The surface that this antibody Fv comes to cover, on a copper chaperone from a Xanthomonadaceae bacterium, is largely helical, with adjoining loops and strands. It mixes small and aliphatic residues with polar and charged ones.

Target sequence: MEFHIDLASQAVNLEKVEQALRAIDPAALVDLDQDGRTLRIAAGLAAPELQGLLQATGLSLATGQVMQQPSVCCGGCGG

Starting design: VH: EVQLQQSGAELVRPGSSVKISCKGSGYIFTRRVMNWVKQRPGQGLEWIGQIFPLVDDANYNGKFKGKATLTADKSSSTAYMQLSSLTSEDSAVYFCASSFYGDDKTTYFWGQGTSVTVSS VL: DIVLTQSPASLTVSLGQRATISCRASESVYGFDDNYLHWYQQKPGQPPKLLIYRASNLASGIPARFSGSGSRTDFTLTINPVEADDVATYYCQQDLELPVTFGGGTKLEIK

All structures and binding outcomes here come from computation, and none from experiment. Binder residues carry H: or L: for the heavy or light chain and are numbered sequentially along each, while target residues have no prefix. Each design is made from, and compared with, the best so far, called the baseline.

## Design 1: H:T30L

The substitution H:T30L, in CDR-H1, is predicted to be neutral. Neither the starting design nor this more hydrophobic variant can be placed reliably on the target, so there are no contacts to compare. The start remains the baseline.

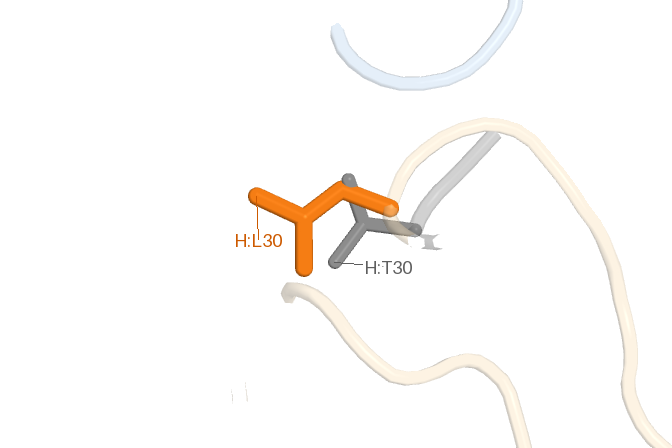
H:T30L has no target residue near enough to draw; close-ups show old side chains in gray, new ones in orange and target residues in blue. Here and below, any dashes link polar atoms that lie close in one sampled model; the text goes by what most predictions agree on, which may be fewer bonds.

## Design 2: H:D57L and H:Y101N

With H:D57L in CDR-H2 and H:Y101N in CDR-H3, predicted binding is stronger. A defined complex now emerges, in which H:Leu57 rests against Lys16, Ala56 and Thr57, and the backbone of H:Asn101 hydrogen-bonds to Glu49. Leucine may suit the methyl groups of Ala56 and Thr57 better than a carboxylate does, but the effects of the two substitutions cannot be separated. Both enter the baseline.

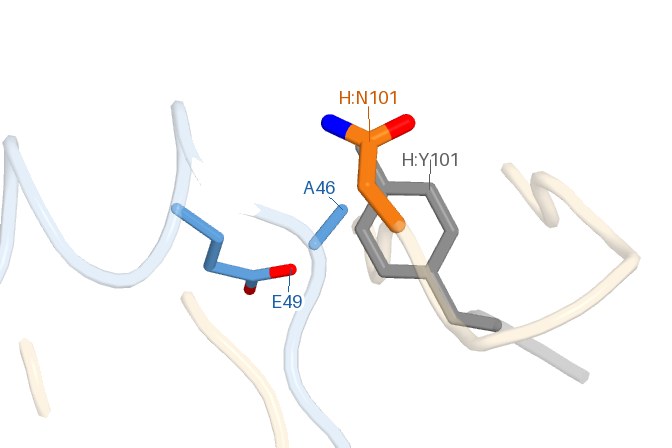
H:Y101N beside Ala46 and Glu49, with the old binder laid onto the new pose.

## Design 3: H:L54S

H:L54S, in CDR-H2, is predicted to be beneficial. Leucine lies against Ala23, whereas serine makes a hydrogen bond from its backbone to Gln19. Because that bond uses the main chain, the advantage may lie in a smaller side chain letting the loop settle against the helix. H:Phe52 loses contact with Ile24, but serine is carried forward.

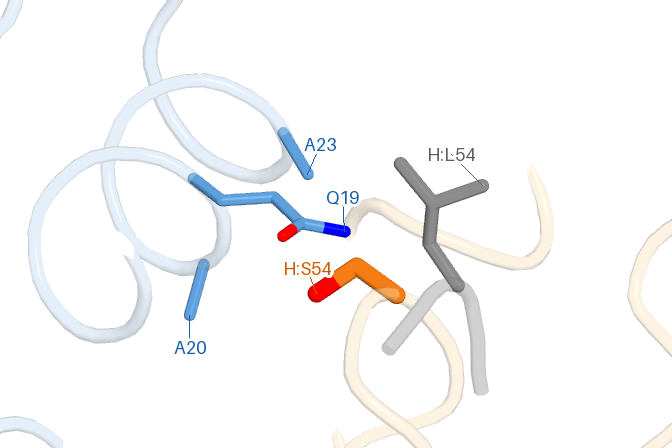
H:L54S with Gln19, Ala20 and Ala23.

## Design 4: H:N59R

Predicted binding is much weaker after H:N59R in CDR-H2. The asparagine hydrogen-bonds to the backbone of Gly52 and Ala56 and sits against Ala56. With arginine, no dependable binding mode is found. A short amide probably fits this close approach to the helix in a way that a long, charged side chain cannot. H:Asn59 stays.

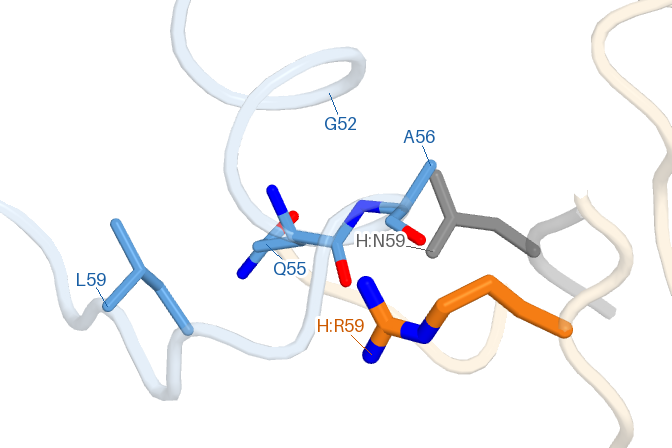
H:N59R with Gly52, Gln55, Ala56 and Leu59.

## Design 5: H:S54P and L:L98Q

Combining H:S54P with L:L98Q, in CDR-L3, is predicted to be strongly deleterious. In the baseline, H:Ser54 bonds through its backbone to Gln19, and L:Leu98 grazes Gly52 and Gln55. The variant has no reliable placement. Proline could distort CDR-H2, or glutamine could remove useful nonpolar surface, but neither can be singled out. Both are dropped.

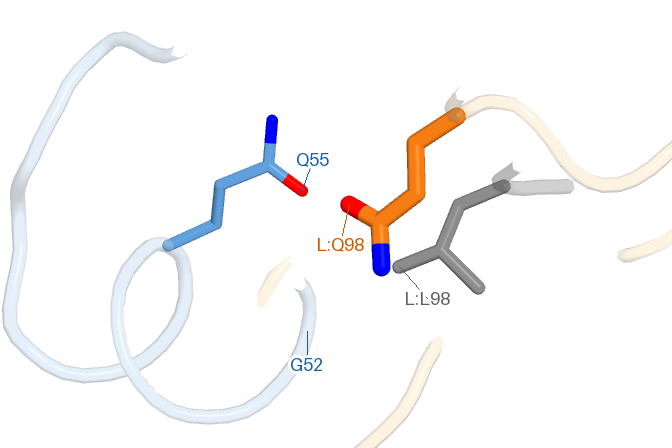
L:L98Q with Gly52 and Gln55.

## Design 6: L:L98T

L:L98T makes predicted binding weaker. Threonine keeps a faint contact with Gln55 but loses leucine's light touch on Gly52. The longer nonpolar side chain may cover this edge better, although such marginal contacts explain little. The baseline keeps leucine.

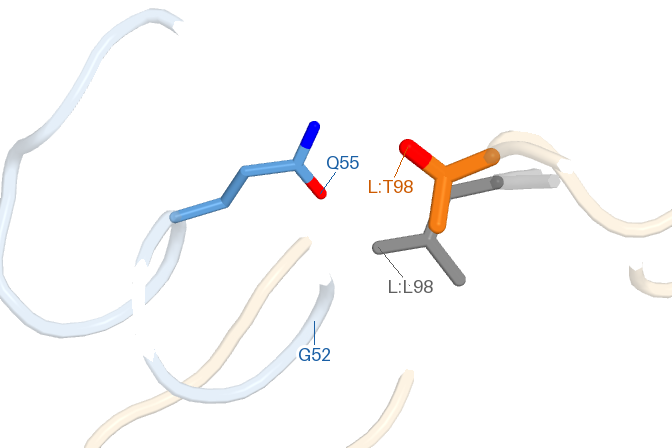
L:L98T with Gly52 and Gln55.

## Design 7: H:D103P

With H:D103P in CDR-H3, predicted binding is much stronger. Aspartate has no lasting contact with the target, while proline nestles against Met1, Gly44 and Leu45. Nearby, H:Phe100 gains contacts with Ile24, Leu45 and Glu49. Meanwhile L:Phe32 leaves Val66, and L:Glu97 loses its hydrogen bond to Thr63.

The proline ring plausibly does two jobs, offering nonpolar surface to a nonpolar patch and holding the loop in a shape that presents H:Phe100. This design becomes the baseline.

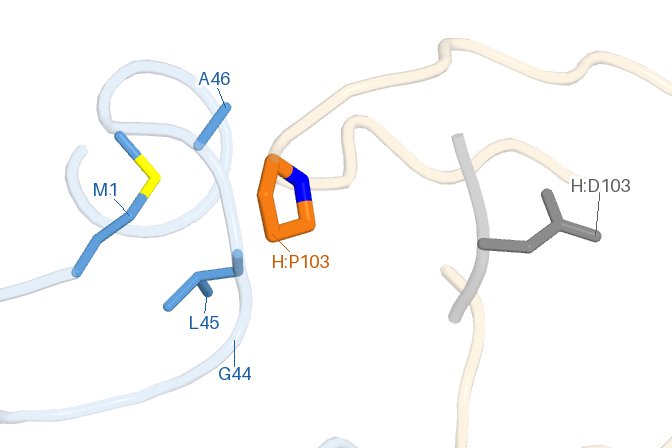
H:D103P with Met1, Gly44, Leu45 and Ala46, the old binder laid onto the new pose.

## Design 8: H:L57W

The CDR-H2 substitution H:L57W is predicted to be strongly deleterious. In this baseline leucine touches Ala56 and Thr57. Tryptophan keeps both and also reaches Lys16, Val17 and Leu53, so the contacts alone do not explain the loss. The bulky indole may crowd the two helices, a reminder that touching more residues need not mean fitting better. Leucine is retained.

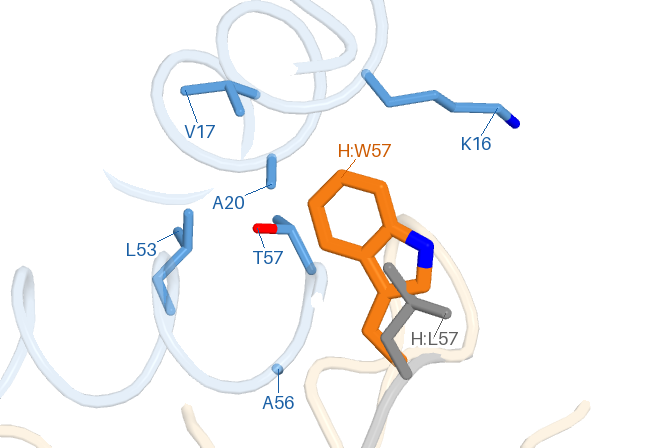
H:L57W among Lys16, Val17, Ala20, Leu53, Ala56 and Thr57.

## Design 9: H:F52G and H:A58P

When CDR-H2 carries both H:F52G and H:A58P, predicted binding is far weaker. The baseline's H:Phe52 covers Gly52, Leu53 and Ala56, while H:Ala58 only brushes Ala56. The variant cannot be positioned with confidence. Loss of the aromatic ring is a likely cause, though this pair alone cannot exclude the proline. Neither is kept.

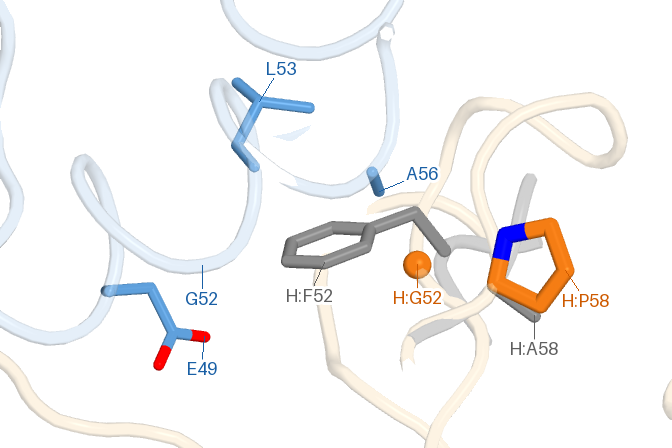
H:F52G and H:A58P near Glu49, Gly52, Leu53 and Ala56, with the variant laid onto the earlier design's pose.

## Design 10: H:F100L

H:F100L, in CDR-H3, leaves predicted binding much weaker. Phenylalanine presses against Ile24, Leu45 and Glu49, but leucine merely skims Ile24 and Glu49. A regained contact between L:Phe32 and Val66 does not compensate. Hydrophobicity alone seems insufficient here without the ring's reach and broad face, and H:Phe100 stays.

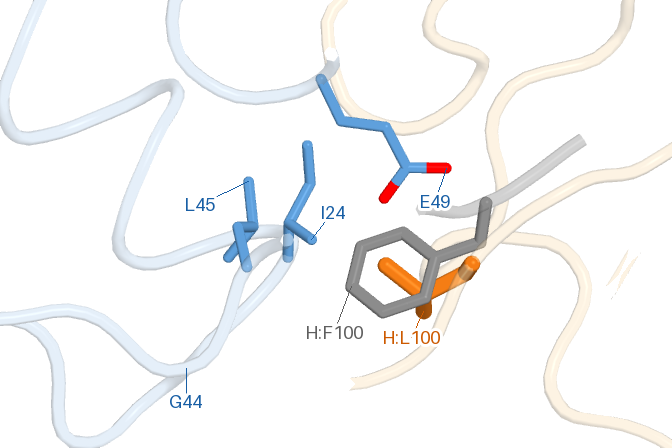
H:F100L with Ile24, Gly44, Leu45 and Glu49.

## Design 11: H:S54L

The reversion H:S54L is predicted to be strongly deleterious. Leucine trades the backbone hydrogen bond to Gln19 for contact with Ala23. H:Phe52 regains Ile24 and L:Phe32 regains Val66, but H:Val55 loses Lys16, and H:Phe100 loses Leu45 and Glu49. Bulk at this CDR-H2 position appears to shift the fit as far away as CDR-H3. Serine remains in the baseline.

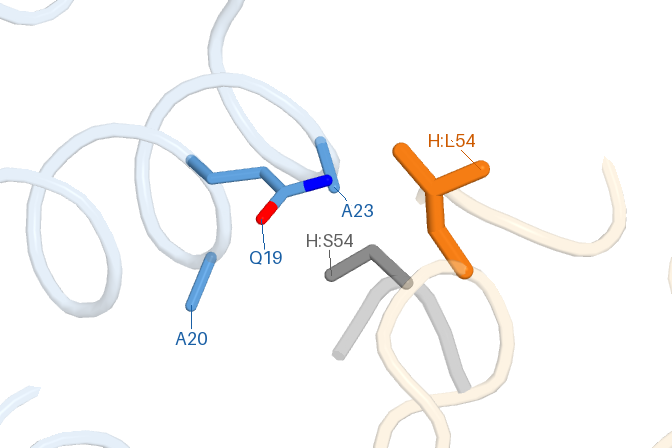
H:S54L with Gln19, Ala20 and Ala23.

## Design 12: H:R31H

Predicted binding is essentially unchanged by H:R31H in CDR-H1. Arginine's packing against Ile24 gives way to a hydrogen bond from histidine to the backbone of Ala23, and L:Phe32 picks up Val66. These exchanges may roughly balance. The baseline keeps arginine.

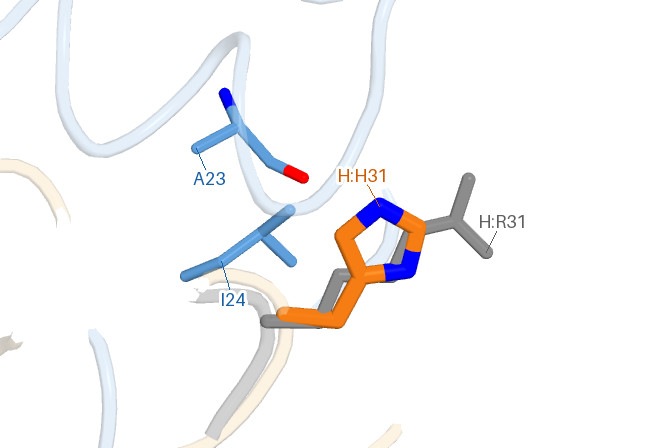
H:R31H with Ala23 and Ile24.

## Design 13: H:L57I

H:L57I is predicted to be neutral. Isoleucine preserves leucine's contacts with Ala56 and Thr57 and adds Lys16, while L:Phe32 again meets Val66. Taken with the tryptophan result, this suggests that the site is more sensitive to size than to branching. Leucine stays.

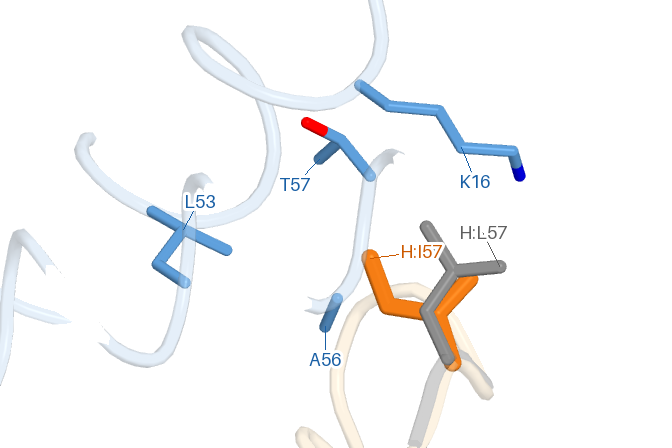
H:L57I with Lys16, Leu53, Ala56 and Thr57.

## Design 14: H:A58P

On its own, H:A58P leaves predicted binding about the same. Proline, like alanine, makes only glancing contact with Ala56. This tolerance points to H:F52G as the main source of the loss in design 9. The baseline is unchanged.

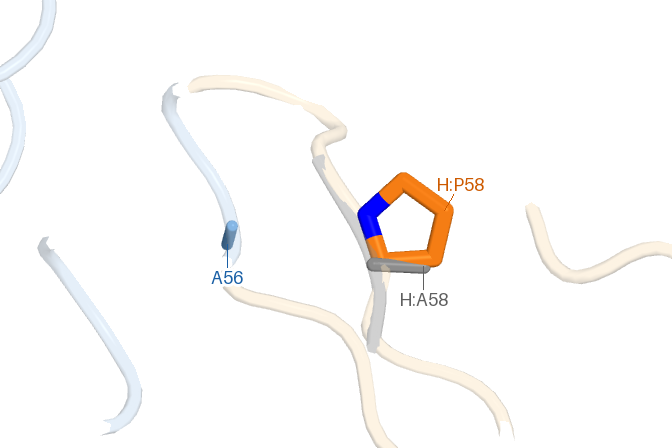
H:A58P beside Ala56.

## Design 15: H:N101S

The CDR-H3 substitution H:N101S is predicted to be neutral. Both residues form a main-chain hydrogen bond with the backbone of Ala46, bond through their backbone to Glu49, and lie against Glu49. Reliance on the main chain probably explains why either serves. Elsewhere, H:Phe100 loses Leu45 and Glu49, perhaps offset by new contacts of H:Val33 with Glu49, H:Phe52 with Ile24, and L:Phe32 with Val66. Asparagine is retained.

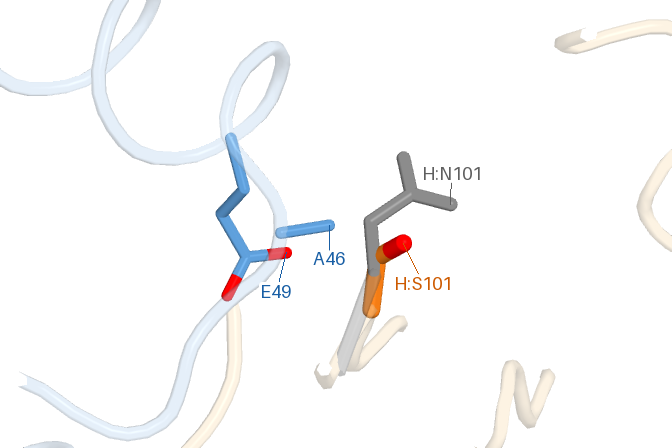
H:N101S with Ala46 and Glu49.

## What the target asks of a binder

The best design overall is design 7, which carries H:L54S, H:D57L, H:Y101N and H:D103P. Its predicted binding is much stronger than that of the start, and its interface is modelled with confidence.

Final design: VH: EVQLQQSGAELVRPGSSVKISCKGSGYIFTRRVMNWVKQRPGQGLEWIGQIFPSVDLANYNGKFKGKATLTADKSSSTAYMQLSSLTSEDSAVYFCASSFNGPDKTTYFWGQGTSVTVSS VL: DIVLTQSPASLTVSLGQRATISCRASESVYGFDDNYLHWYQQKPGQPPKLLIYRASNLASGIPARFSGSGSRTDFTLTINPVEADDVATYYCQQDLELPVTFGGGTKLEIK

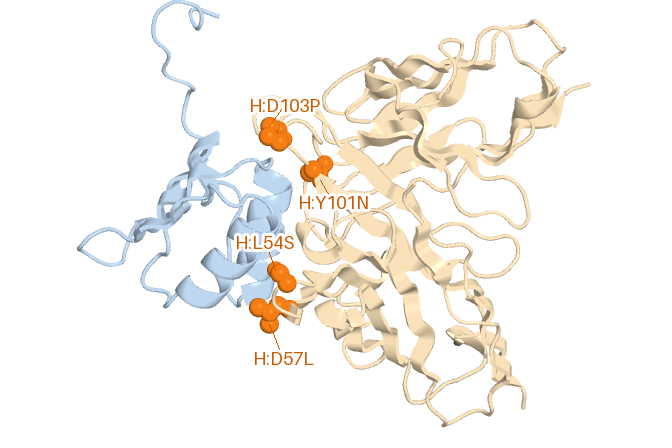
The whole final complex, with the target in pale blue, the binder in pale orange and side chains that differ from the start as orange spheres.

Along the target's helices, the predictions favor a closely fitted CDR-H2. That means an aromatic ring at H:52 over Gly52, Leu53 and Ala56, a small serine at H:54 near Gln19, leucine or isoleucine at H:57, and asparagine at H:59 to bond with the target backbone. In CDR-H3 they favor phenylalanine at H:100 against Ile24, Leu45 and Glu49, a small polar residue at H:101 whose backbone meets Ala46 and Glu49, and proline at H:103 beside Met1, Gly44 and Leu45.

H:Val55 adds packing around Ala20, as do L:Phe32 and L:Tyr36 around Pro48, though none of these is varied. At the margins, H:31 tolerates histidine, H:58 tolerates proline, and L:98 prefers leucine to threonine. The predictions argue against leucine at H:54, tryptophan at H:57, arginine at H:59, aspartate at H:103, and removal of the ring at H:100 or, most likely, at H:52.